The binder covers a patch of strands, helices and loops on a bacterial GNAT family N-acetyltransferase. This surface mixes small residues, prolines and larger nonpolar side chains with exposed backbone and scattered charges.

Target sequence: MFTRPAHLSDAAAIVEIYNREVTSGVATFDMVPRTVAEQTEWLRSHAGAFPCIVAVDGGAPDGGAPDDGAPDDGAPDDDPVSGWACLSRYRPRPAYSTSVEDSVYVHPDYQRRGVGDLLLGDLVAAGDNLGFHSVFARIAGEPGGDAAVSGEASIALHRKHGFELVGVEREVGRKFGRWLDVTLMQRLFVSGEQGGAAAQ

Starting binder, an 81-residue minibinder with two helices: DPNEKNGDGLTDKENQIKLLKNLIAKKAAAIAQDKADAAAAKAAGEDDPESEGSKARRRKFGHDKRYYSYFKENLQIVLAR

Backbone model:
């Protein structure tokens, strides 16, 4: 099991995983399944300083040497996509540009196999190395802590990766005729320096 | 508004370019350090296994060869917008 950047050719696998949450879960508040074409356009438009990655069930490509800066040749990848994750803008107003939000989706057949751990770890490392200041997670769940596959497990995963609870937006969404809470969590990569003014 | 500037005086496009260049520079520095560590190990007569520092740098950047190329390509995409 390893991660790599998402390619446009991953759109079908990505959208299959995503649409299960659209139709049957709460990990997204989207209500209408995406087509492969819509997912492909999302990947194209998302490209930039906001990584999108996949987890793949197979042996990691091994050049036998540490990364030498040479381009990856993009060899065909027949290995199943076990999950995907991305960073997105936290909010549109420019003062938020230092902050991102993570999303992590694991294929049901690969749950409880460390896929989410692998994806989130590599994703937050990328966000830190890009120079973002903090990352947020918005984790939907039903009020009362019912065995929320998208709630308690995701909260525990994010705590493991250094996220802390910010708060709970009670009954902020509605899906399947039910009210949904959103748990907001945050990881600060570096406690902020207020400016570069000389210490003198 | 695509011309609206953030707290550092950067538009969204300029901010993405800054972030991508920062990561590319960090990766280039990590590659240079890995080469220096390998050369030092060879000069000391060690069997040239990957050092703990090199492993830590690789883990921090994930499988960095694939991600380095990805972010370099993304920089070109943002520049072309």
């Amino acid at each position: 099991m390893f991660t790599r950047p998402a390619h446009l050719s991953d759109a079908a696998a990505i959208v299959e995983i995503y649409n299960r949450e659209v139709t049957s879960g709460v990990a997204t508040f989207d209500m209408v399944p995406r087509t492969v074409a819509e997912q492909t356009e999302w990947l194209r438009s998302h490209a930039g300083a906001f990584p999108c990655i996949v987890a793949v069930d197979g042996g990691a490509p091994d050049g036998g040497a540490p990364d030498d800066g040479a381009p990856d040749d993009g060899a065909p990848d027949d290995d199943p996509v076990s999950g995907w994750a991305c960073l997105s803008r936290y909010r549109p107003r420019p003062a938020y540009s230092t902050s991102v939000e993570d999303s992590v989706y694991v294929h049901p057949d690969y749950q409880r196999r460390g896929v989410g751990d692998l994806l989130l770890g590599d994703l937050v490392a990328a966000g830190d190395n890009l120079g973002f200041h903090s990352v947020f997670a918005r984790i939907a769940g039903e009020p009362g802590g019912d065995a929320a596959v998208s709630g308690e497990a995701s909260i525990a995963l994010h705590r493991k990766h250094g996220f802390e609870l910010v708060g709970v937006e009670r009954e902020v969404g509605r899906k399947f005729g039910r009210w949904l809470d959103v748990t907001l969590m945050q990881r600060l990569f570096v406690s902020g320096e207020q400016g570069g003014a000389a210490a003198q | 508004d695509p011309n609206e500037k953030n707290g550092d005086g950067l538009t969204d496009k300029e901010n993405q370019i800054k972030l991508l260049k920062n990561l590319i520079a960090k990766k280039a520095a990590a590659i240079a350090q890995d080469k220096a560590d390998a050369a030092a190990a060879k000069a000391a007569g060690e069997d040239d296994p990957e050092s703990e520092g090199s492993k830590a740098r690789r883990r921090k950047f994930g499988h960095d060869k694939r991600y380095y190329s990805y972010f370099k390509e993304n920089l070109q995409i943002v520049l072309a917008r």

Every structure and outcome here is a computed prediction, and none comes from an experiment. Each round makes one or more replacements in the baseline, the best design so far.

Round 1. What does K27E do in the binder's first helix?

Prediction: It comes out far behind the baseline. K27 only grazes target D67, and with glutamate the binder has no reliable modelled position. Repulsion between two acidic side chains is a possible cause, though so faint a contact is thin evidence.

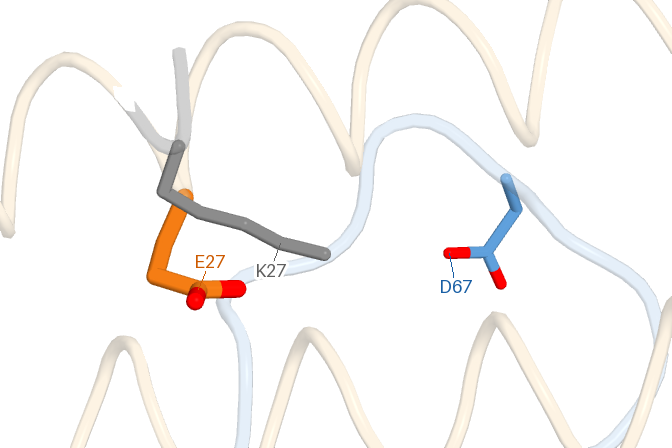
K27E near target D67, with the old side chain gray, the new one orange and the target blue. The close-ups each come from a single predicted structure, whose polar contacts are dashed; the text follows the consensus of the predictions, so the two can differ.

Round 2. How does N74Q fare in the second helix?

Prediction: This design falls far behind. N74 rests against target G48 and hydrogen-bonds to its backbone. Glutamine offers the same amide on a longer arm, but there is no dependable model of the complex to show what goes amiss.

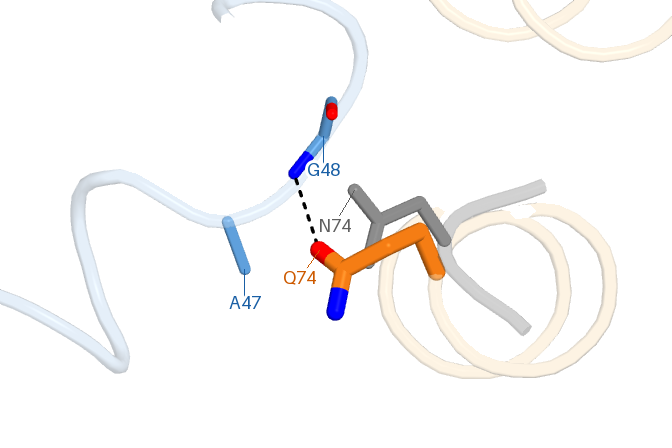
N74Q beside target A47 and G48.

Round 3. What comes of I31M+Y68H?

Prediction: The pair lands far behind. I31, in the first helix, has no lasting target contact, and Y68, in the second, merely brushes target D67. The altered binder cannot be placed with confidence. These sparse contacts do not explain the loss, and neither replacement can be singled out.

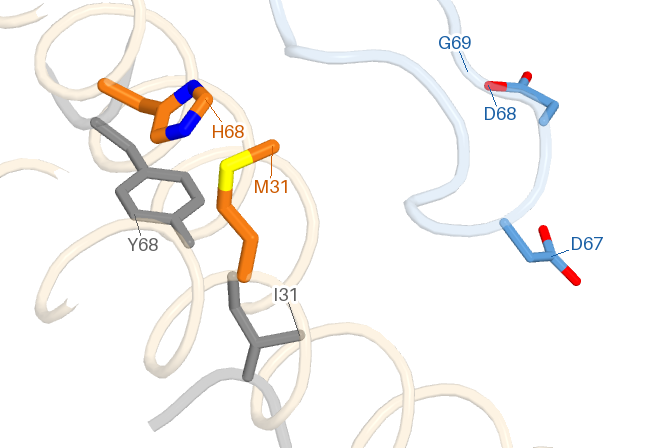
Y68H and I31M, with target D67, D68 and G69.

Round 4. What happens with K27E+N74Q?

Prediction: Together they come out far behind, as each does alone. The light touch on target D67 and the hydrogen bond to target G48 give way to an uncertain placement. The starting design remains the baseline.

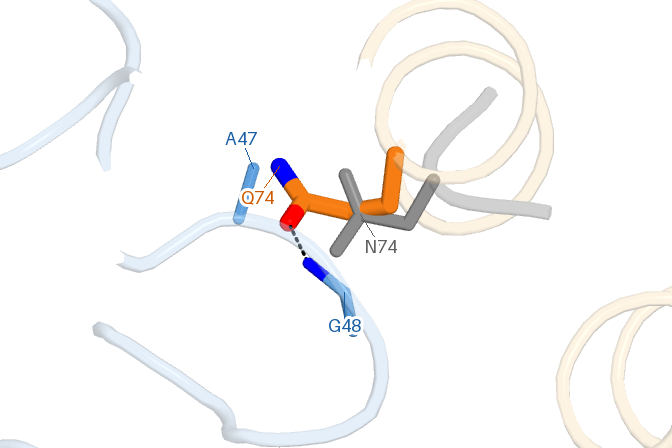
N74Q with target A47 and G48.

Round 5. Where does N15H+N74Q end up?

Prediction: It comes out far ahead and becomes the baseline. In the first helix, N15 hardly reaches target S97, whereas H15 sits against it. Q74 keeps the packing and backbone hydrogen bond at target G48.

Elsewhere, binder L23 gains contact with target A126 and a backbone hydrogen bond with N129, and binder A38 meets target P66. Binder K26 and Y67 lose hydrogen bonds to the target backbone, and binder Y70 leaves target P51. Only N15H separates this design from round 2, so it makes the difference when Q74 is present, perhaps because a bulkier side chain helps seat the helix. Whether Q74 adds anything is unresolved.

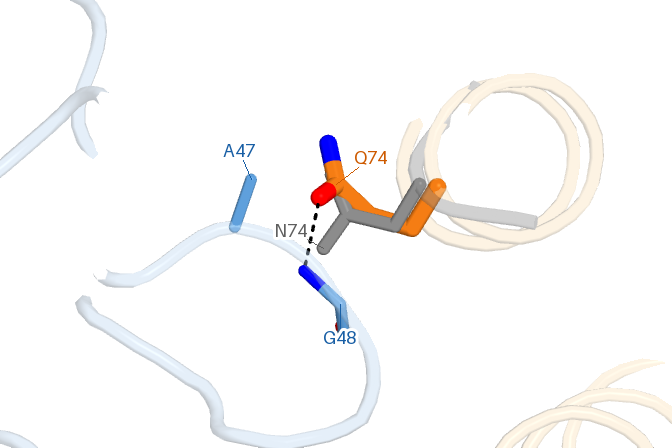
N74Q next to target A47 and G48.

Round 6. How does K27E behave on this baseline?

Prediction: It comes out about level and is not kept. K27 now skims target N129, and E27 has no stable contact. Binder R58 and F61 pick up target G63, while binder H63 loses target D122. The contrast with round 1 may reflect a neutral neighbour in place of an acidic one, or a better seated binder.

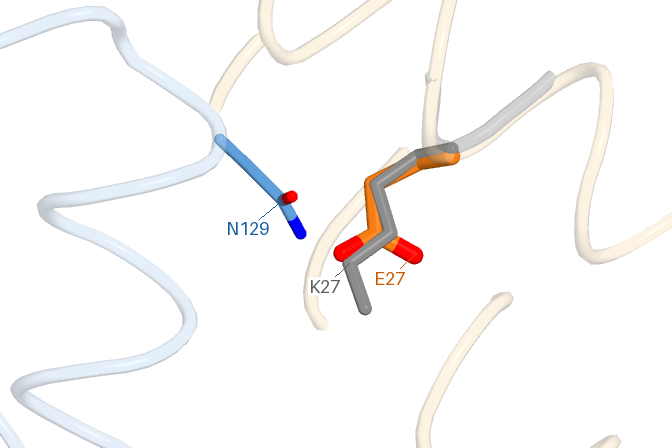
K27E near target N129.

Round 7. What is the effect of Y70L in the second helix?

Prediction: The design drops far behind. Y70 lies against target P5, and the leucine version finds no convincing placement. Aromatic rings stack well on proline, so a shorter, branched side chain probably cannot supply the flat face that suits this spot.

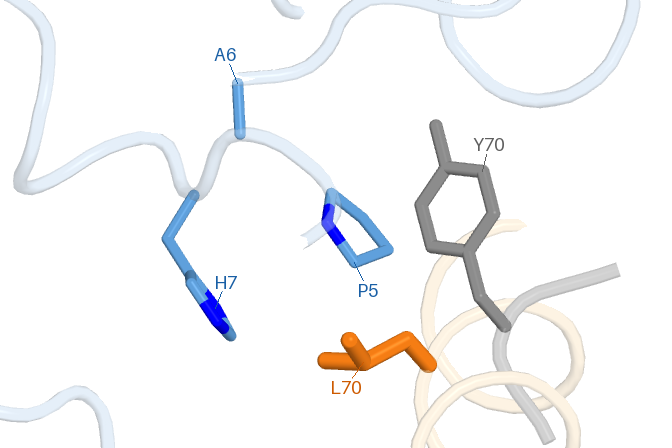
Y70L with target P5, A6 and H7.

Round 8. How does K27E+L79E compare?

Prediction: There is little change, and the baseline stands. Binder position 27 only grazes target N129 with either residue, and position 79, late in the second helix, stays off the interface. Binder F61 and K65 gain contact with target G63, to no evident benefit.

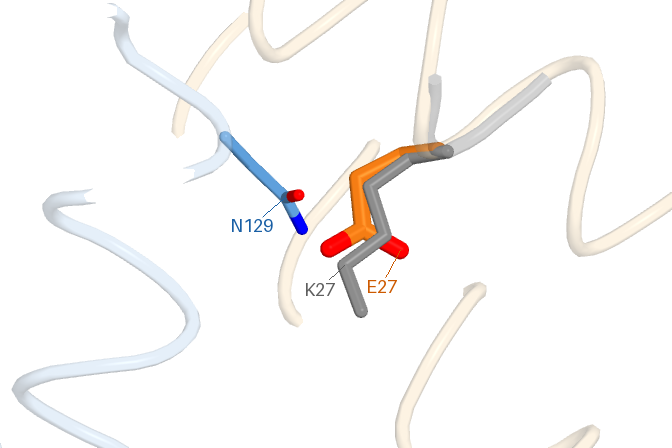
K27E beside target N129.

Round 9. What follows from K5I+K26T?

Prediction: This pair finishes far behind. K5, in the binder's opening loop, lightly touches target P94, while K26, in the first helix, leans on target N129. With both lysines exchanged for shorter, branched residues, the modelled complex is unreliable. This round alone cannot apportion the blame.

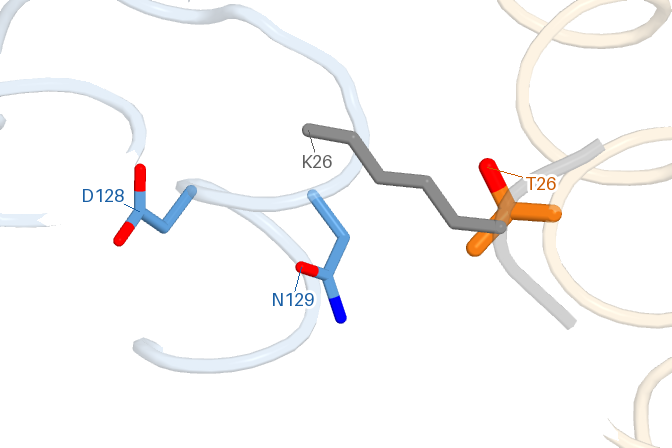
K26T with target D128 and N129.

Round 10. What does L79E do by itself?

Prediction: It runs about even with the baseline and is set aside. Neither leucine nor glutamate holds a target contact here, which probably explains why the charge is tolerated. Binder R58 loses its contact with target G64 at no clear cost.

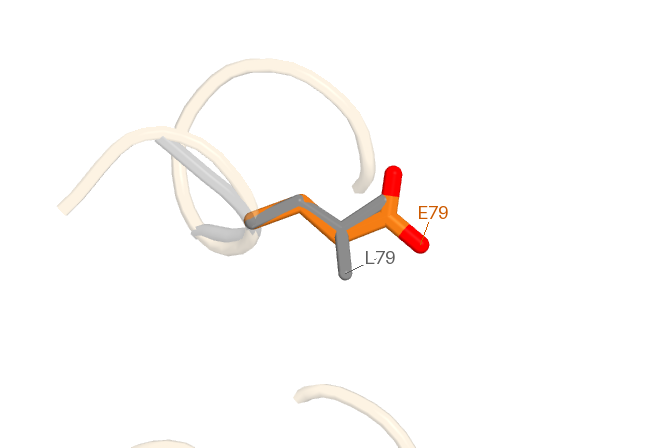
L79E, with no target residue near enough to be drawn.

Round 11. Where does K27A+F61Y leave the design?

Prediction: Far behind the baseline. A27 gives up a faint contact with target N129. In the second helix, F61 lies on target A65 and P66, and tyrosine keeps both while adding G63. Binder R58 and K65 also gain hydrogen bonds to the target's G63 backbone.

Yet binder N6 and H15 let go of target S97, and binder Q16 no longer rests on target A49. The gains may come at the expense of a more valuable grip near the start of the first helix, though neither replacement is tested alone.

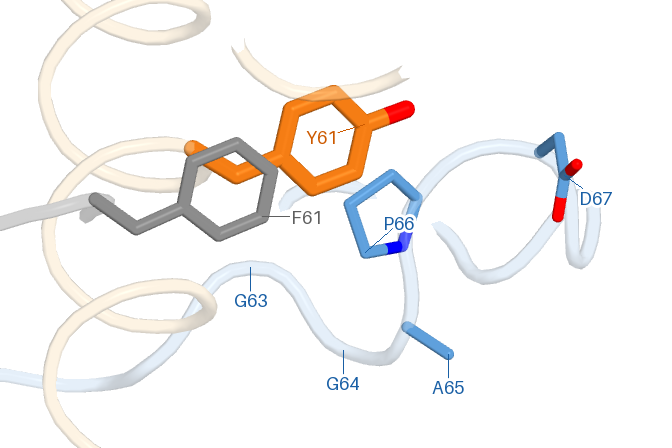
F61Y beside the target loop from G63 to D67.

Round 12. How does L23A fare in the first helix?

Prediction: It comes out ahead and is carried into the baseline. L23 touches target A126, N129 and L130. Alanine gives up A126 but retains the others, along with the hydrogen bond from its own backbone to that of N129.

Binder L20 now reaches target L130, and binder F61 and K65 engage target G63, although binder F71 loses target P51. A plausible reading is that a small, helix-friendly side chain lets its neighbours settle closer to the target.

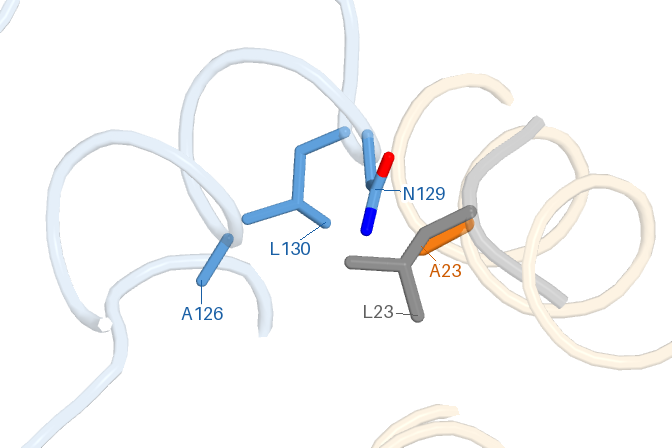
L23A with target A126, N129 and L130.

Round 13. What happens with H15L+A23G?

Prediction: The result is roughly a tie, and neither is kept. Leucine rests on target S97 as histidine does, suggesting that bulk matters more there than the ring. G23 has only a faint touch on target N129 and L130.

Binder L20 loses target L130, and binder Y67 loses target R4 and P5. In possible compensation, binder N22 meets target L130 and binder Y70 hydrogen-bonds to the backbone of target C52.

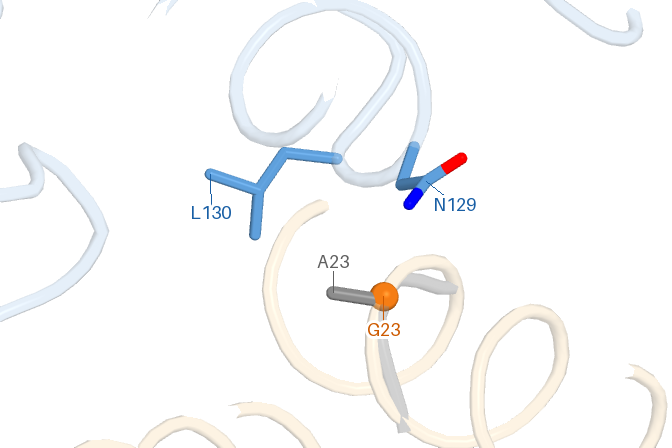
A23G near target N129 and L130.

Round 14. What is the effect of R59D+R81N?

Prediction: The design comes out about level, so the baseline stays. R59, in the second helix, lies against target A60, which the shorter aspartate scarcely reaches. At the binder's end, N81 loses the hydrogen bond that arginine makes to the backbone of target A47. Both contacts appear dispensable.

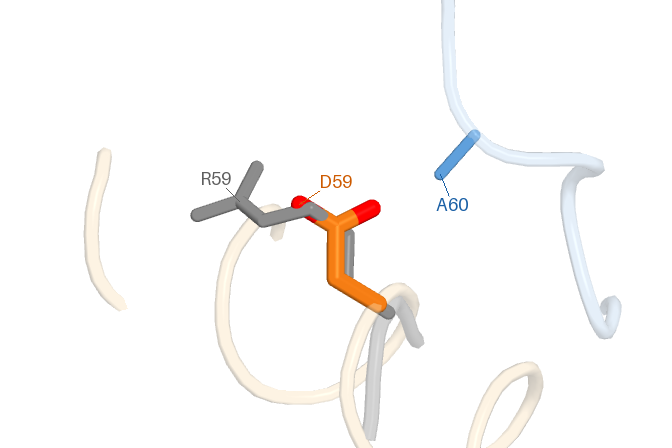
R59D near target A60.

Round 15. How does Q74H compare?

Prediction: It is neither clearly ahead nor behind, and Q74 remains. Histidine preserves the packing and backbone hydrogen bond at target G48 and also touches target A47. Both side chains can donate a hydrogen bond, which may make them interchangeable in this baseline.

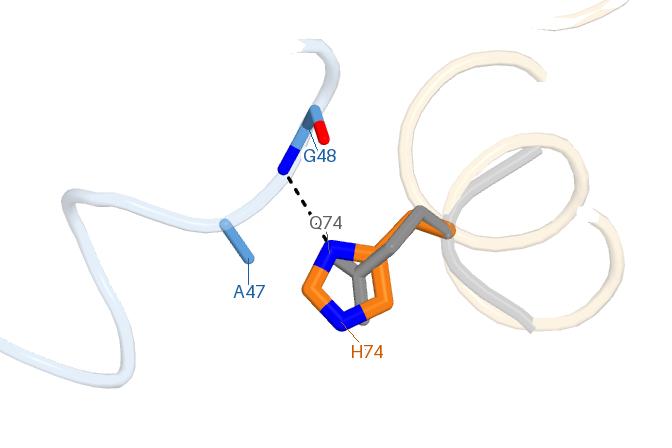
Q74H with target A47 and G48.

Round 16. What comes of N22Q+F61V?

Prediction: The pair finishes about even and is not adopted. In the first helix, the longer Q22 shifts its hydrogen bond from the backbone of target N129 to that of L130. V61 keeps target G63 and P66 but loses A65.

Binder K65 and R66 gain contacts along that target loop, while binder A38 and R58 each lose one. Rich in glycine, the loop is probably flexible enough to accept several arrangements.

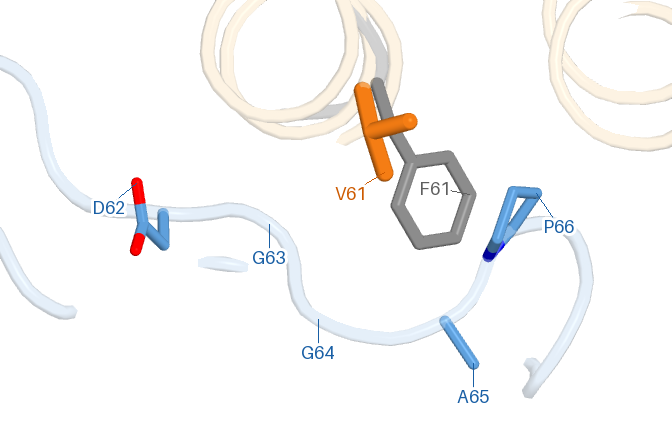
F61V beside the target loop from D62 to P66.

Round 17. What does K26T do by itself?

Prediction: It leaves the standing essentially unchanged and is not kept. Threonine sits against target N129 as lysine does, and binder K65 loses its packing against target G63. This casts suspicion on K5I in round 9, but the baseline has since gained L23A, so the comparison is imperfect.

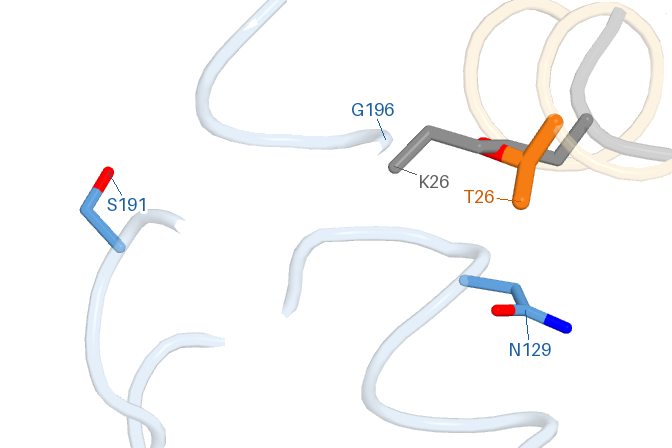
K26T with target N129, S191 and G196.

The best design overall is that of round 12, which carries N15H+L23A+N74Q. It comes out far ahead of the start in the prediction, and its interface is modelled with confidence.

Final sequence: DPNEKNGDGLTDKEHQIKLLKNAIAKKAAAIAQDKADAAAAKAAGEDDPESEGSKARRRKFGHDKRYYSYFKEQLQIVLAR

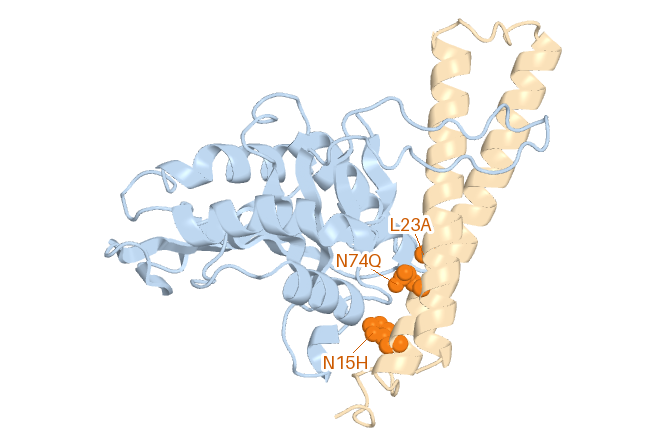
The whole final complex, with the target pale blue, the binder pale orange and the side chains that differ from the start as orange spheres.

The predictions favor a first helix that lies close along the target. Binder position 15 suits a side chain large enough to rest on target S97, such as histidine or leucine. At position 23, facing target N129 and L130, alanine is preferred to leucine. Nearby, binder L19 and L20 cover target A49 and L130, binder N6 and Q16 hydrogen-bond to target S97 and A49 respectively, and binder D12 forms a salt bridge with target R89. These residues are never replaced, so their importance is inferred from contacts alone.

On the second helix, the predictions favor tyrosine at position 70 against target P5, flanked by the untested binder aromatics Y67 and F71. Position 74 suits a hydrogen-bond donor for the backbone of target G48, with glutamine and histidine comparable once H15 is present. Binder positions 22, 26, 27, 59, 61, 79 and 81 tolerate certain replacements in the improved designs, and extra contacts with the target's glycine-rich loop bring no consistent gain.

The predictions weigh against Y70L, against K27E or N74Q without H15, and against the pairs I31M+Y68H, K5I+K26T and K27A+F61Y. They favor designs that keep their hold on target S97 and A49 over one that trades it for contacts elsewhere.